A nanobody against a glycosyltransferase family 9 protein

A glutamate in a target loop stood out at this site, ringed in the starting design by nanobody side chains. The target was a glycosyltransferase family 9 protein from Enterobacterales, possibly a single domain of it. Every structure and binding effect described here was predicted by computation, and none was measured.

Target sequence: RPEHCQDYVEQIYHMASGIIDKLLYLPFDIAKINHTDVNIDMGNQLYWEDFDSIEMHDFFLTNLGINPQSINDNIKNNSWLLNTDVPDFDLGEYILFCPNASTKIRSIPSRFHVEIVEELSREFGVKVLGFNDVDHPNFLNISNISRDTLSFAGIIKHACFLYTCDSSALHLGAGFNIPTRCIFTTVKPELRSLYYTKCESIYIGNNHTEGVHCSEDDYMLEVLNKEFEEFYAYV

Starting nanobody sequence: QVQLVESGGGLVQAEGSLRLSCLVSGDTDDSDLLGWYRQAPGKQREFVARIIDEDNIKYADSVRGRFTISKDNSKKTLYLQMGSLQPEDTAVYYCRLINLRVYWGQGTQVTVSS

Numbering ran sequentially along each chain, without an antibody scheme. The glutamate was target E93, met by binder Y37, F47, R50 and R96. Elsewhere, the binder's CDR3 lay across target F124, C160 and P179, and its CDR1 reached target N177 and K198. Each variant was made from the baseline, the best design so far, and compared with it.

The first variant changed S to D at position 31, in CDR1, and ranked about the same. Serine had hydrogen-bonded to target N177 and, through the backbone, to K198. Aspartate kept a bond to N177, rested against it and formed a salt bridge with K198. Binder D32 already paired with that lysine, so another acid may have added little. Serine stayed.

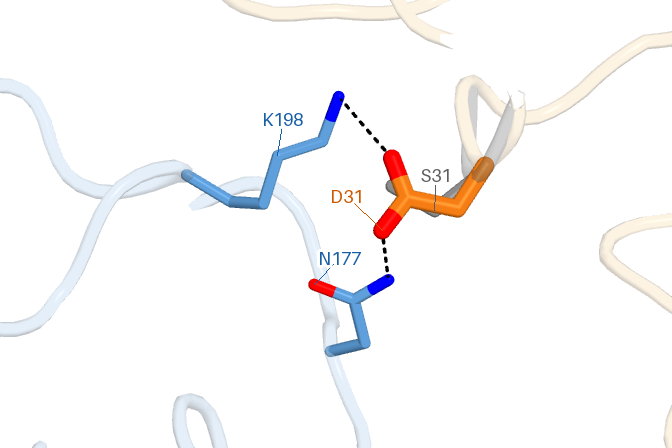
S to D at position 31 near target N177 and K198, with the old side chain gray, the new one orange and target residues blue. Only one of the repeated predictions is pictured each time, with dashes for its possible hydrogen bonds; the text counts only contacts that most of the models share.

With D to T at position 55, in CDR2, the modelled interaction got stronger. Aspartate had made no consistent contact, whereas threonine came with a backbone hydrogen bond to target K157. Shedding an unpaired charge may have helped the loop settle against the target. This became the baseline.

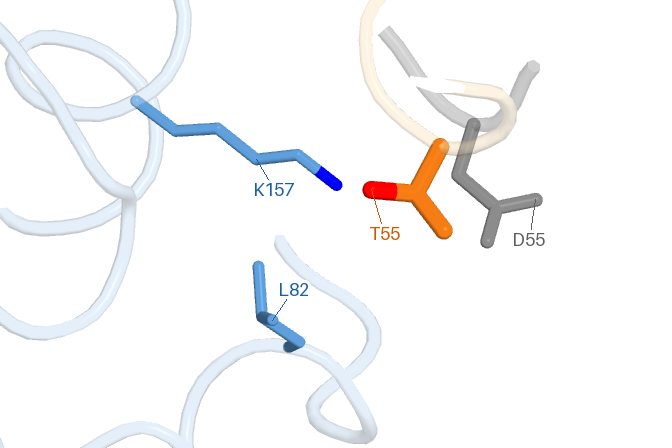
D to T at position 55, with target L82 and K157.

Next came R to K at position 50, in CDR2, and R to K at position 101, in CDR3. The variant ranked far worse and could not be placed reliably on the target. Binder R50 had formed a salt bridge with target E93 and a hydrogen bond to the H158 backbone, while R101 had paired with target E200, close to the like charge of R181. Lysine keeps the charge but lacks arginine's broad hydrogen-bonding group. Either change could have been responsible, and both were dropped.

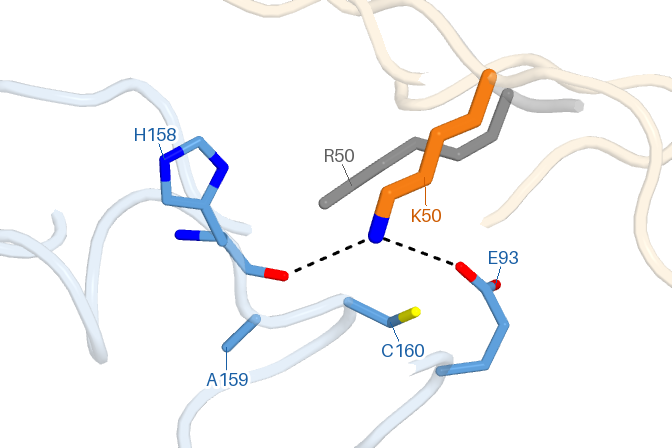
R to K at position 50, with target E93, H158, A159 and C160.

Changing N to S at position 56, in CDR2, weakened the modelled interaction. Asparagine had hydrogen-bonded to the backbone of target K157, but the shorter serine found no steady partner. Binder T55 also lost its bond to K157 and I98 its contact with target P179, although S31 gained a bond to target N177. In this setting, serine apparently left CDR2 less well anchored. The baseline stood.

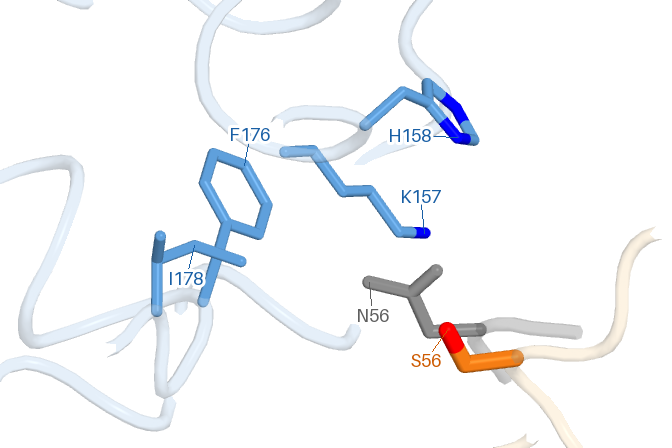
N to S at position 56, with target K157, H158, F176 and I178.

L to V at position 33, in CDR1, ranked better. Leucine had rested against target C160, and valine lay against P179 instead. Binder R64 gained a salt bridge with target D90, while the R50 bridge to target E93 was lost, as were the backbone bonds of S31 and T55 to target K198 and K157. These mixed contacts did not fully explain the gain, though the smaller side chain may have let the nanobody sit more comfortably. Valine was carried forward.

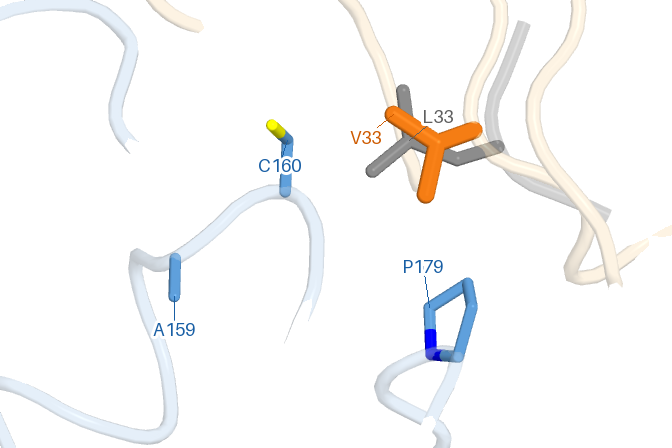
L to V at position 33, with target A159, C160 and P179.

A CDR3 variant combined I to L at position 98 with N to L at position 99. It ranked far worse, with no trustworthy bound arrangement. Isoleucine had nestled against target F124, C160 and P179, while asparagine had only grazed F161 and P179. Leucine branches differently from isoleucine and lacks asparagine's polar groups, so either change might have disturbed the loop's fit. Neither was kept.

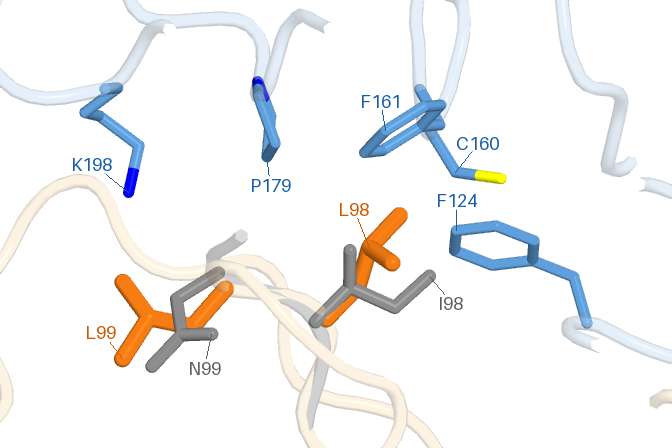
I to L at position 98 and N to L at position 99, overlaid on the earlier design's pose, with target F124, C160, F161, P179 and K198.

L to I at position 100, also in CDR3, left the ranking essentially level. Both residues made a backbone hydrogen bond to target R181 and touched E200. Isoleucine gave up leucine's contacts with target K198 and C199, while binder R50 regained its bridge to target E93. A similarly sized aliphatic side chain seemed acceptable here, but leucine remained.

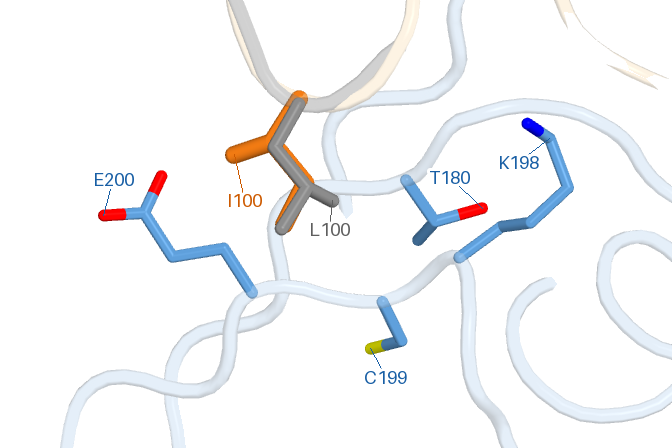
L to I at position 100, with target T180, K198, C199 and E200.

When T to V at position 55 was paired with N to E at position 99, the modelled interaction got weaker. Threonine had brushed target K157, and valine had no consistent contact. Glutamate, like asparagine, skimmed target F161 and P179, and it approached K198 without forming a salt bridge. The lost hydroxyl or the unpaired charge could have been costly, but such faint contacts settled little. Both changes were discarded.

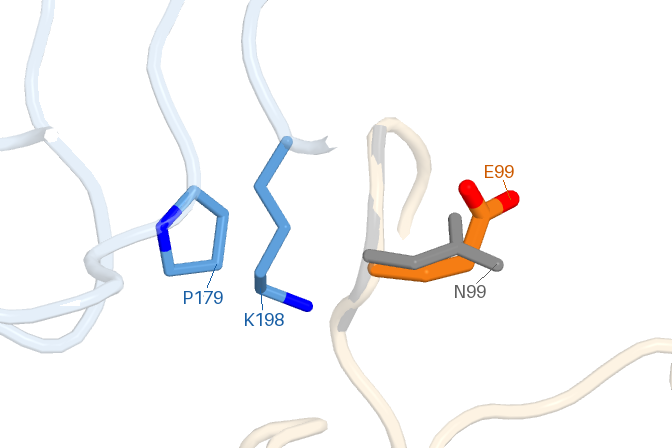
N to E at position 99, with target P179 and K198.

V to F at position 33, together with N to S at position 56, ranked far worse. Phenylalanine touched target C160 as well as valine's partner P179, while serine again lost the bond to the K157 backbone. Binder S31 traded packing against target N177 for hydrogen bonds to N177 and K198, but R50 lost its bond to the target H158 backbone. The ring may have crowded the interface, although serine had already been unfavorable alone and could have shared the blame. The baseline was unchanged.

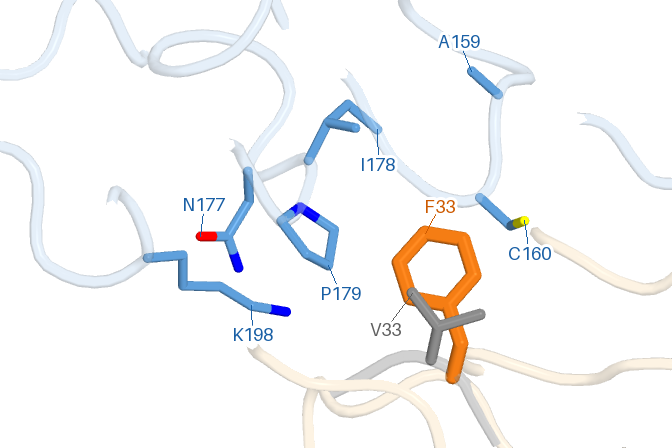
V to F at position 33, with target A159, C160, N177, I178, P179 and K198.

The modelled interaction became far weaker with V to K at position 102, in CDR3, and no dependable pose emerged. Valine had lain against target E123 and F124. A nearby glutamate might seem to invite lysine, but this spot probably needed a compact nonpolar group beside the phenylalanine ring. Valine stayed.

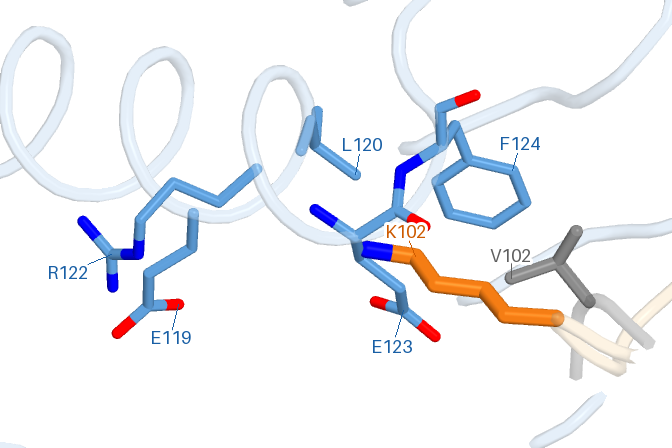
V to K at position 102, overlaid on the earlier design's pose, with target E119, L120, R122, E123 and F124.

Another variant joined R to H at position 50 with N to S at position 56, and it ranked better. Arginine had bonded to the target H158 backbone, whereas histidine lay against E93 and hydrogen-bonded to it. Serine replaced asparagine's bond to the target K157 backbone with one to H158. Binder T55 gained a bond to target K157, S31 regained its backbone bond to K198, K58 shifted its packing from H158 to G92, and I98 left P179. Since serine had found no partner alongside R50, the smaller histidine may have allowed CDR2 to rearrange. Histidine was never tested alone, so the credit belonged to the pair, which entered the baseline.

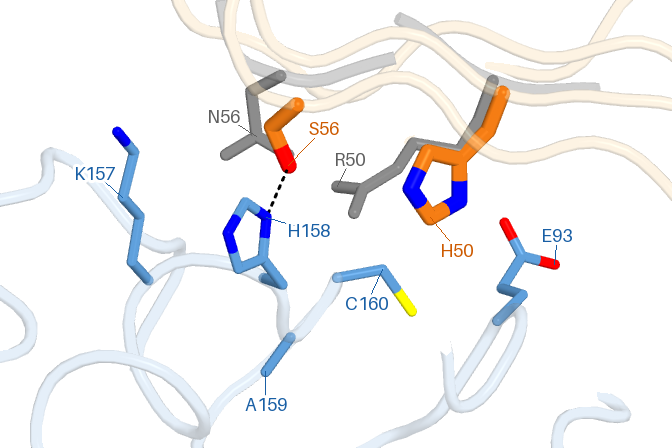
R to H at position 50 and N to S at position 56, with target E93, K157, H158, A159 and C160.

S to G at position 31 and S to G at position 56 together ranked worse. At position 31, only the backbone bond to target K198 survived, without the other bond to K198 or the contact with N177. Position 56 lost its bond to target H158, T55 its bond to K157, and K58 its contact with G92. New packing, of binder E54, T55 and V102 against target L82, K157 and E123 respectively, apparently did not compensate. Glycine removes the hydroxyl and loosens a loop, which could have mattered at either position. Both serines were retained.

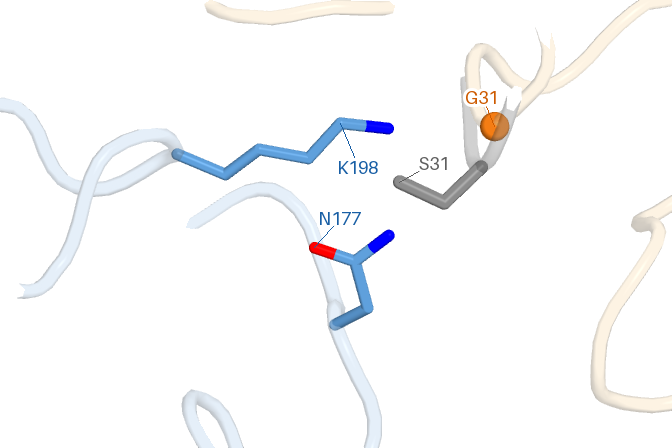
S to G at position 31, with target N177 and K198.

Combining V to I at position 33 with V to T at position 102 made the modelled interaction far weaker and left the pose uncertain. In the baseline, V33 touched target C160 and P179, and V102 touched F124. Isoleucine added bulk at one spot and threonine added polarity at the other. Either could have spoiled the fit, and neither was adopted.

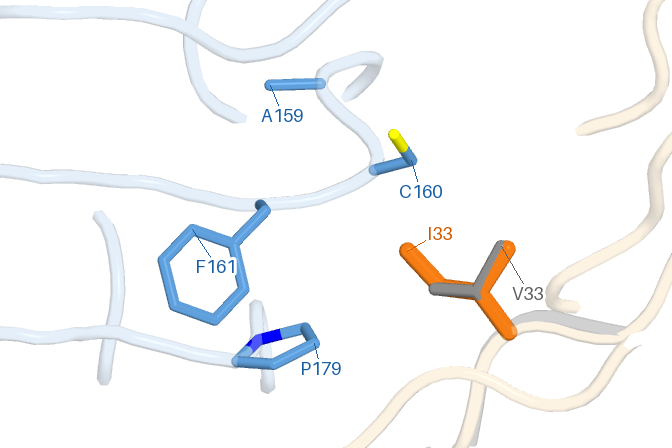
V to I at position 33, overlaid on the earlier design's pose, with target A159, C160, F161 and P179.

V to L at position 33, restoring the starting residue, ranked worse. Leucine kept valine's contact with target C160 but lost P179. Binder T55 and S56 lost their bonds to target K157 and H158, and S31 exchanged packing against N177 for a hydrogen bond. Valine had thus outranked leucine in two backgrounds, suggesting that extra length here displaced the neighboring loop. Valine stayed.

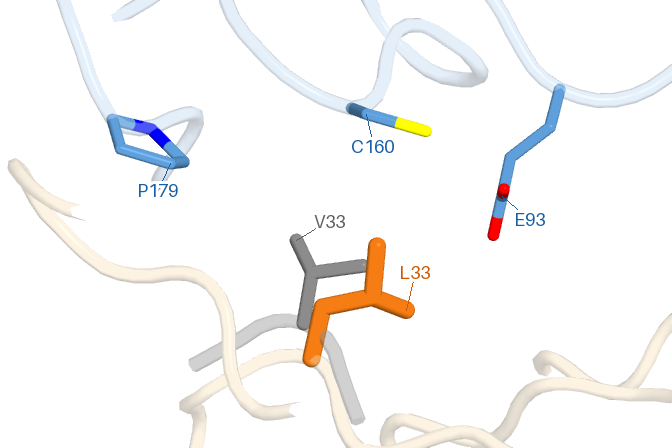
V to L at position 33, with target E93, C160 and P179.

With L to Y at position 100, the variant ranked far worse. Tyrosine preserved the backbone bond to target R181 and the contact with E200 but lost C199, while binder I98 regained target P179. Isoleucine had also lost C199 without penalty, so the contacts did not explain the drop. The large, polar-tipped ring may simply have fitted poorly. Leucine was kept.

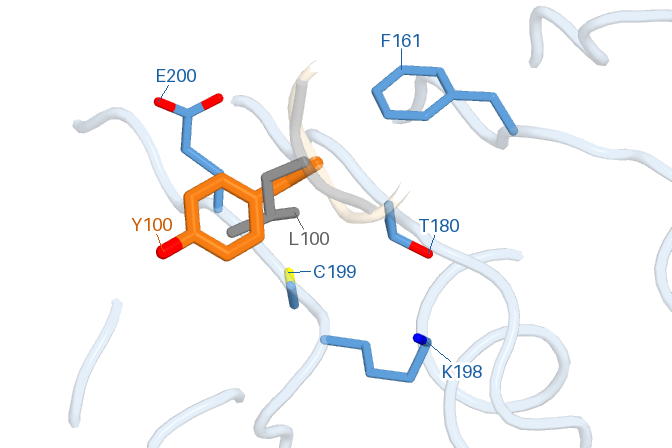
L to Y at position 100, with target F161, T180, K198, C199 and E200.

The best design carried L to V at position 33, R to H at position 50, D to T at position 55 and N to S at position 56. It ranked far better than the start, with a confidently predicted interface.

Final nanobody sequence: QVQLVESGGGLVQAEGSLRLSCLVSGDTDDSDVLGWYRQAPGKQREFVAHIIDETSIKYADSVRGRFTISKDNSKKTLYLQMGSLQPEDTAVYYCRLINLRVYWGQGTQVTVSS

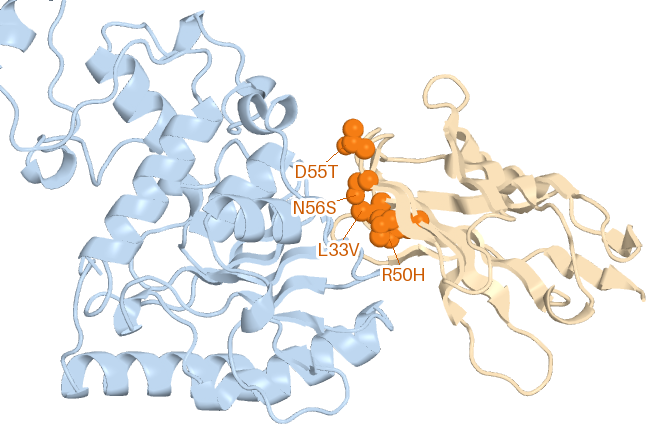
The whole final complex, with the target pale blue, the binder pale orange and side chains that differ from the start shown as orange spheres.

The predictions favored compact nonpolar side chains on the target's hydrophobic patch: binder V33 against C160 and P179, I98 against F124 and C160, and V102 against F124. Position 100 suited leucine or isoleucine, with a backbone bond to target R181. Around target E93, they favored H50, when paired with S56, alongside the untested Y37, F47 and R96. Small hydroxyl-bearing residues at binder positions 31, 55 and 56 served target K198, K157 and H158. Binder D32, K58, R64 and R101 formed salt bridges with target K198, D88, D90 and E200, though none was tested alone.

The predictions argued against leucine at position 33, tyrosine at 100, lysine at 102, and serine at 56 while arginine occupied 50. Less certainly, because the changes came in pairs, they discouraged other bulky residues at 33, threonine at 102, valine at 55, glycines at 31 and 56, lysines at 50 and 101, and the replacements tried at 98 and 99.